Side-chain requirements for a nanobody directed against a phage protein

The target was a phage protein, or possibly one domain of it, with the sequence: MGVLFKKDTITIYNKYYSTKDDIDKYQRTVIKGVNWQGKKHATVSDKGLLLADSTLIFIDKLDNYISPKKFAKLSDPERPNYFTFTQGDKIVKGEVYFEITGVKPYRVADLEQNFDDVIDVKSVSIMDTHMEVEGV

The site combined residues from strands and helices with an extended loop bearing aromatic and charged side chains. The binder was a 120-residue nanobody that began as: EVQLVESGGGLVQAGGSLRLSCAASGFTVSGSIATWYRQAPGKEREWVAAIDPGNFLMYADSVKGRFTISRDNSKNTVYLQMNSLKPEDTAVYYCNVLKFPGSADYDEYWGQGTQVTVSS

All structures and binding effects described here were computed, and none was measured experimentally. Numbering runs sequentially along each chain and follows no antibody convention.

In the starting model, CDR1, CDR2 and framework Trp47 gathered around the target segment from Tyr97 to Phe115, while CDR3 also reached target Tyr16, Lys25, Gln27 and Pro80. Each mutant was made from, and compared with, the best design at that point, termed the incumbent.

Ala104Ile was predicted to be a large downgrade to binding. The CDR3 alanine had rested against target Tyr16 and Gln27, whereas the mutant could not be placed reliably on the target. A bulkier, branched side chain may have fitted this spot poorly.

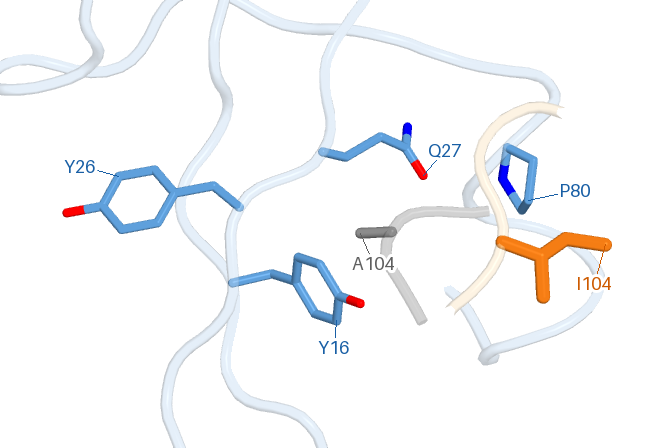
Ala104Ile laid onto the earlier pose near target Tyr16, Tyr26, Gln27 and Pro80, with the old side chain gray, the new one orange and target residues blue. The close-ups each come from a single predicted structure, whose polar contacts are dashed; the description keeps to bonds found in a majority of the models.

The complex with the Asp52Trp and Phe56Ser mutant was modelled as far weaker than that with the incumbent. In CDR2, Asp52 had lain against target Tyr97, and Phe56 against target Asn114 and Phe115. No dependable arrangement emerged, and either the added bulk or the lost aromatic ring could have been responsible.

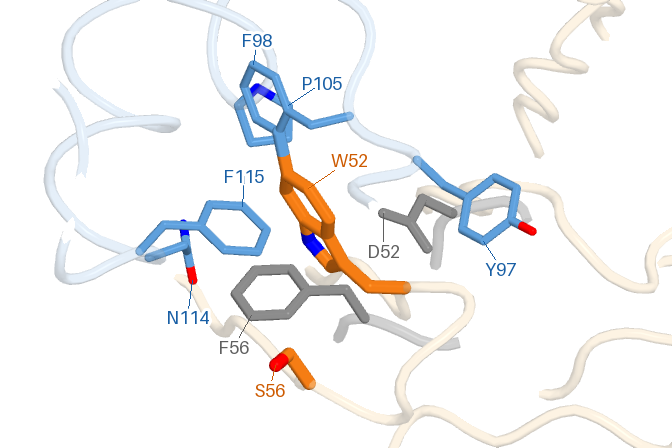
Asp52Trp and Phe56Ser with target Tyr97, Phe98, Pro105, Asn114 and Phe115.

Asp52Ile with Met58Asn gave what was predicted to be a much worse binder. Its position on the target was uncertain. Met58 had contacted target Phe98, Pro105, Tyr106 and Asn114, a largely nonpolar patch that would plausibly suit a flexible thioether better than a short amide, although the mutation at 52 may also have contributed.

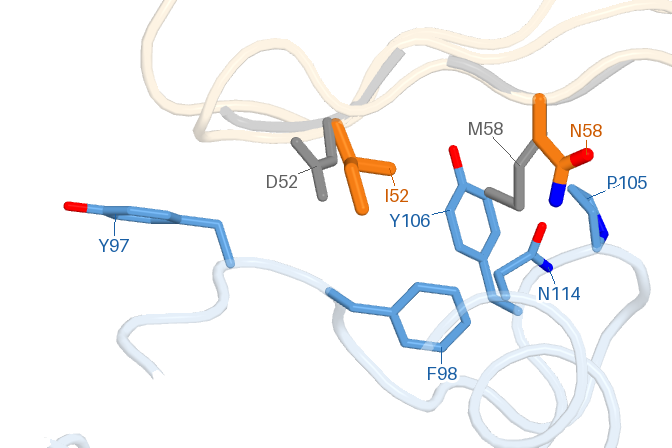
Met58Asn and Asp52Ile laid onto the earlier pose, with target Tyr97, Phe98, Pro105, Tyr106 and Asn114.

After Pro53Asp and Leu98Ile, computed binding was far below that of the incumbent. Pro53 had sat against target Tyr97, while Leu98 in CDR3 only grazed target Thr101. Exchanging a nonpolar ring for a carboxylate beside an aromatic residue may have been costly, but the mutant yielded no trustworthy geometry to confirm this.

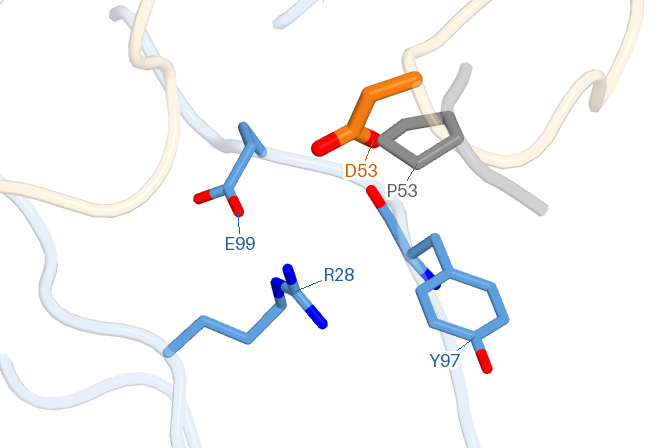
Pro53Asp with target Arg28, Tyr97 and Glu99.

Met58Trp and Phe100Lys together amounted to a severe predicted downgrade, again without a well-defined complex. Tryptophan may have been too large for the patch around Met58. Lysine offered a charge complementary to target Glu99, but removed the CDR3 ring that had leaned on that residue.

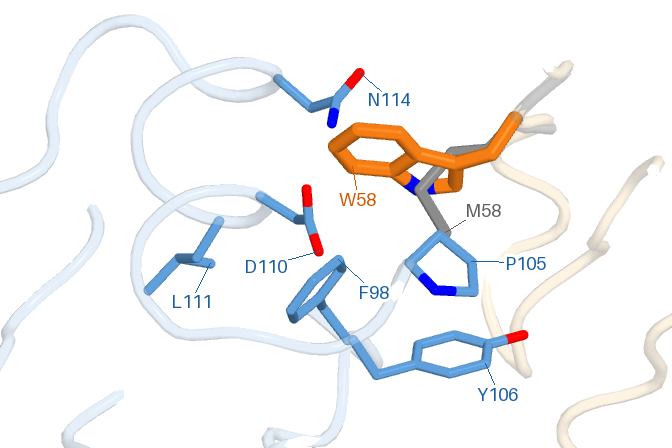
Met58Trp laid onto the earlier pose, with target Phe98, Pro105, Tyr106 and Asn114.

The Ser103Tyr mutant was expected to bind about as tightly as the incumbent and was not retained. Both side chains met target Pro80, while the neighbouring binder residue Ala104 lost its contact with target Gln27. The larger ring apparently offered no net advantage in this part of CDR3.

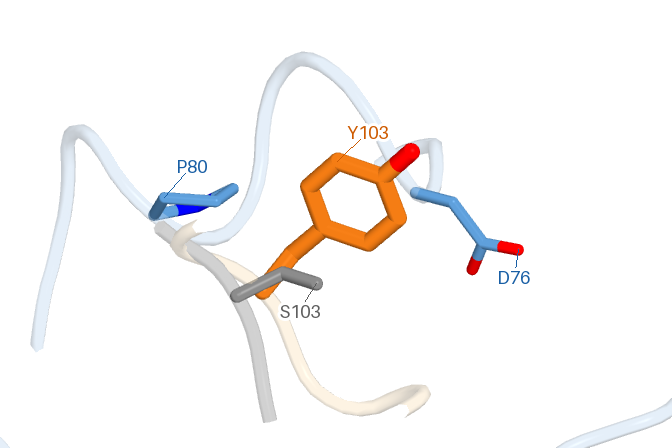
Ser103Tyr with target Asp76 and Pro80.

Ile33His with Phe100Arg produced a far better predicted binder, which replaced the starting design as incumbent. In CDR1, histidine kept the isoleucine's contacts with target Glu99 and Tyr106 and added a hydrogen bond to the backbone of target Tyr97. Arg100 formed a salt bridge with target Glu99, where phenylalanine had simply packed. Elsewhere, binder Leu98 gained contact with target Tyr106 as Ala50 lost it, and Ser103 left target Pro80. This mutant alone could not assign the gain to either mutation.

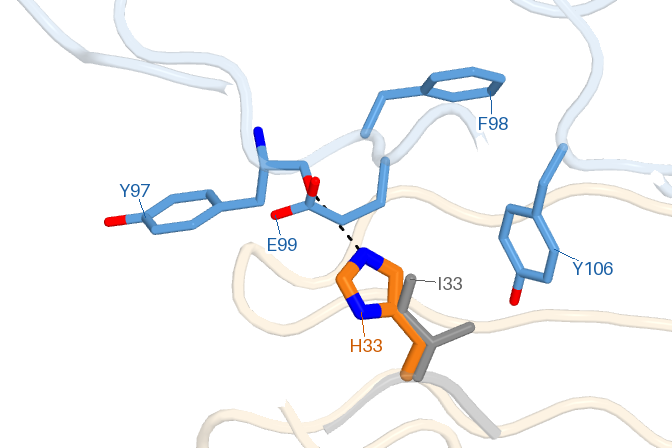
Ile33His with target Tyr97, Phe98, Glu99 and Tyr106.

With Pro53Asp and Asp105Met, modelled binding was much poorer than the incumbent's, and the binder had no reliable placement. Asp105 in CDR3 had lain near the like charges of target Asp21 and Asp76, but also formed a salt bridge with target Lys25 and a hydrogen bond to target Tyr16. Methionine would remove the repulsion and these attractions together. Its effect could not be separated from that of losing Pro53.

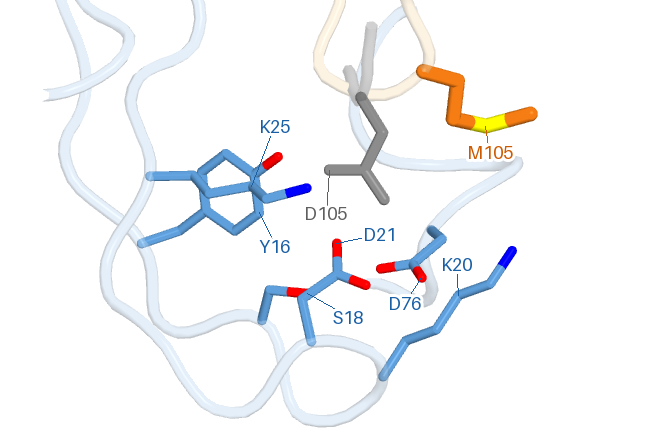
Asp105Met with target Tyr16, Asp21, Lys25 and Asp76.

The reversion Arg100Phe was a predicted upgrade and was carried forward. The salt bridge gave way to packing against target Glu99 and Thr101, and binder Ala104 gained contact with target Lys25. A broad ring apparently served better than an ion pair, which must compete with water. Since the new incumbent differed from the start only by Ile33His, the earlier gain could now be credited to the histidine.

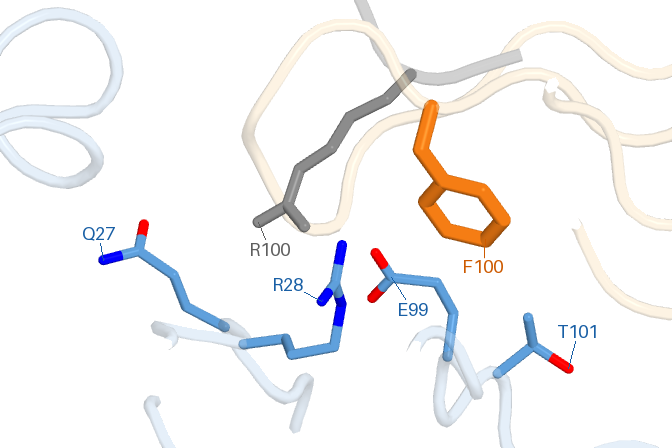
Arg100Phe with target Gln27, Arg28, Glu99 and Thr101.

The mutant carrying Phe56Gln and Phe100Ile was computed to bind far less tightly than the incumbent. Gln56 stayed against target Phe115 and hydrogen-bonded to the backbone of Asn114, but Ile100 reached only target Glu99, and binder Met58 lost target Pro105. The new hydrogen bond seemingly did not repay the reduced packing.

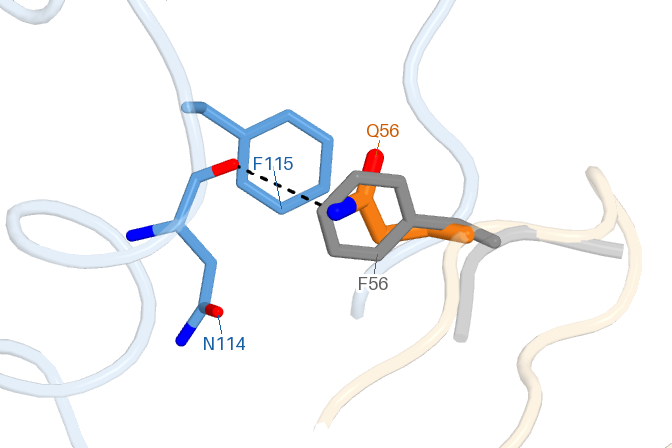
Phe56Gln with target Asn114 and Phe115.

Tyr106Ser, in the binder's CDR3, gave a much worse predicted binder. The tyrosine had lain against target Thr101, whereas serine made no persistent contact. The binder shifted and its Ala104 parted from target Tyr16 and Lys25, suggesting that the ring had helped to position the loop.

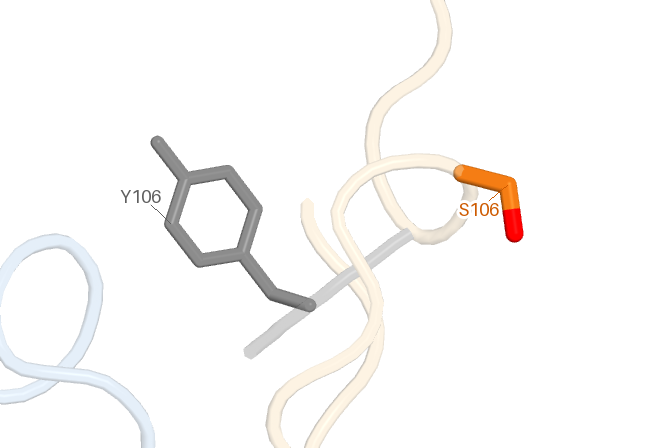
Tyr106Ser, with the old binder laid onto the new pose and no target residue near enough to draw.

Following Leu98Val and Gly102Ala, expected binding fell far short of the incumbent's. Leu98 had packed against target Tyr106, and Gly102 had brushed target Pro80. The mutant adopted a different orientation, in which Val98 and Ala102 only skimmed target Lys73 and Lys70, respectively. Shorter reach at 98 or reduced backbone freedom at 102 could have contributed.

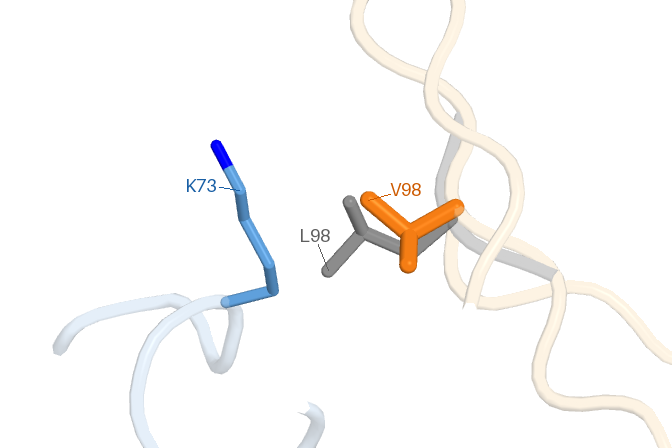
Leu98Val with target Lys73, the old binder laid onto the new pose.

Phe100Val represented a downgrade in predicted binding. Valine kept the contact with target Glu99 but not Thr101, and binder Ala104 lost target Lys25. This single mutation suggested that hydrophobicity was insufficient at position 100 without the span of the phenyl ring.

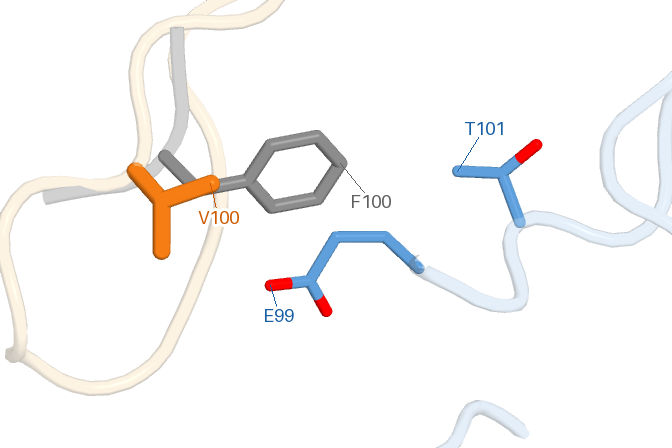
Phe100Val with target Glu99 and Thr101.

The complex bearing His33Tyr and Phe56Asn was predicted to be much weaker than the incumbent's, and its geometry was uncertain. Tyrosine may have been too long to reproduce the histidine's bond to the target Tyr97 backbone, while asparagine offered little surface to target Asn114 and Phe115. The two effects were not separated.

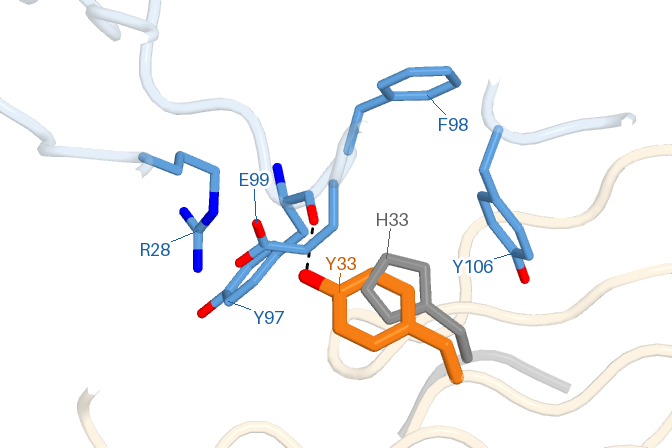
His33Tyr with target Arg28, Tyr97, Phe98, Glu99 and Tyr106.

Phe100Tyr with Tyr106Leu yielded a worse binder in the model. Both original rings had touched target Thr101, and Phe100 also Glu99, but neither replacement held a lasting contact. Binder Ala104 also lost target Tyr16 and Lys25, as it had after Tyr106Ser, consistent with a role for these rings in seating CDR3.

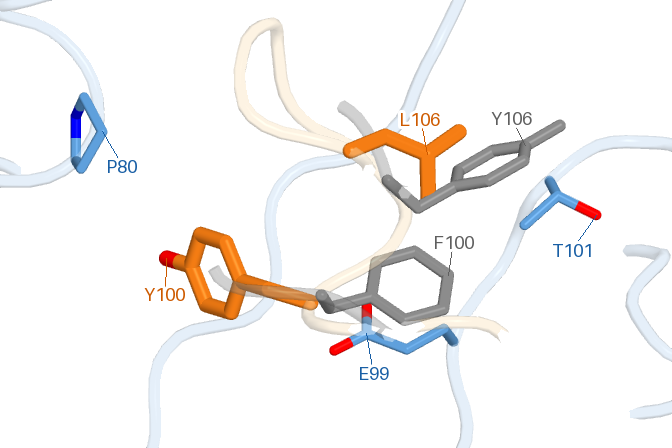
Phe100Tyr and Tyr106Leu with target Pro80, Glu99 and Thr101.

After Gly102Arg and Ala104Pro, predicted binding was better than the incumbent's, and both mutations were kept. Arg102 packed against target Pro80, which glycine had scarcely reached. Pro104 retained the contacts with target Tyr16 and Lys25 and added Tyr26 and Gln27. Between them, Ser103 settled against target Arg28 and hydrogen-bonded to its backbone and to target Glu99. Proline's compact ring may have fixed the loop in a suitable shape where isoleucine had not, although neither mutation was examined alone.

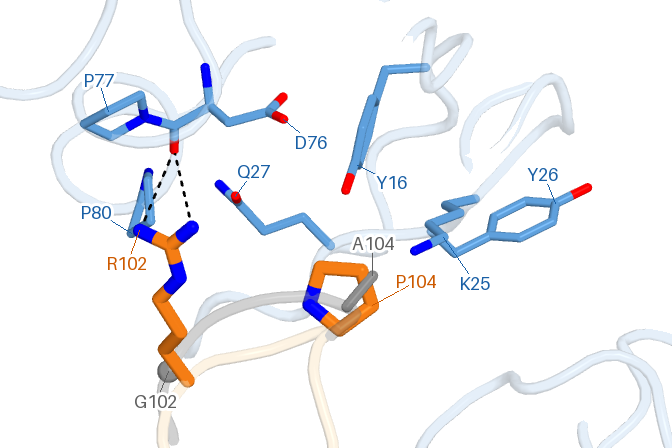
Ala104Pro and Gly102Arg with target Tyr16, Lys25, Tyr26, Gln27 and Pro80.

Gly54Ala and Leu98Met were together about neutral for predicted binding, and the incumbent stood. Ala54 rested on target Tyr97, which glycine had only grazed, and Met98 touched target Thr101 in addition to Tyr106. The contacts did not explain why the extra packing brought no gain.

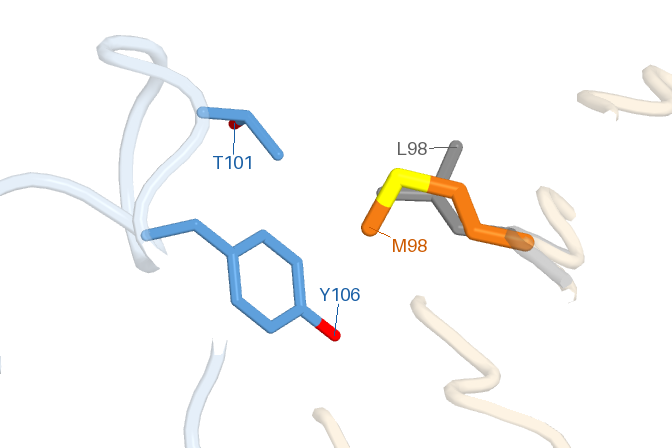
Leu98Met with target Thr101 and Tyr106.

The best design overall thus carried Ile33His, Gly102Arg and Ala104Pro. It had a confidently modelled interface and was predicted to bind far better than the start. Its sequence was: EVQLVESGGGLVQAGGSLRLSCAASGFTVSGSHATWYRQAPGKEREWVAAIDPGNFLMYADSVKGRFTISRDNSKNTVYLQMNSLKPEDTAVYYCNVLKFPRSPDYDEYWGQGTQVTVSS

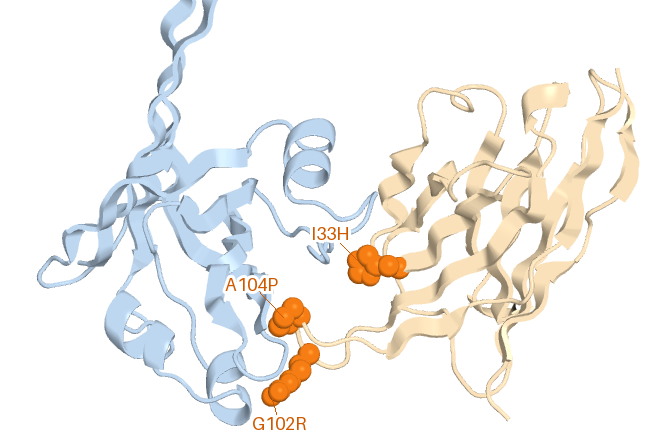
The final complex, with the target pale blue, the binder pale orange and side chains differing from the start as orange spheres.

Taken together, the predictions favoured a binder that enclosed the target segment from Tyr97 to Tyr106 with closely fitted side chains. The clearest preferences were for histidine at 33, which combined packing with a backbone hydrogen bond, phenylalanine at 100 across target Glu99 and Thr101, and tyrosine at binder position 106. Nonpolar Pro53, Phe56, Met58 and Leu98 extended this surface, though they were varied only in double mutants, and the contacts of binder Thr35, Tyr37 and Trp47 went untested. At the CDR3 tip, the models favoured Arg102 and Pro104 as a pair around a hydrogen-bonding Ser103.

The predictions argued against isoleucine at binder position 104, serine at 106, and valine or arginine at 100, and less directly against polar replacements at 53, 56 and 58. An added salt bridge or hydrogen bond did not by itself ensure better modelled binding, and polar contacts appeared most useful where the surrounding packing was preserved.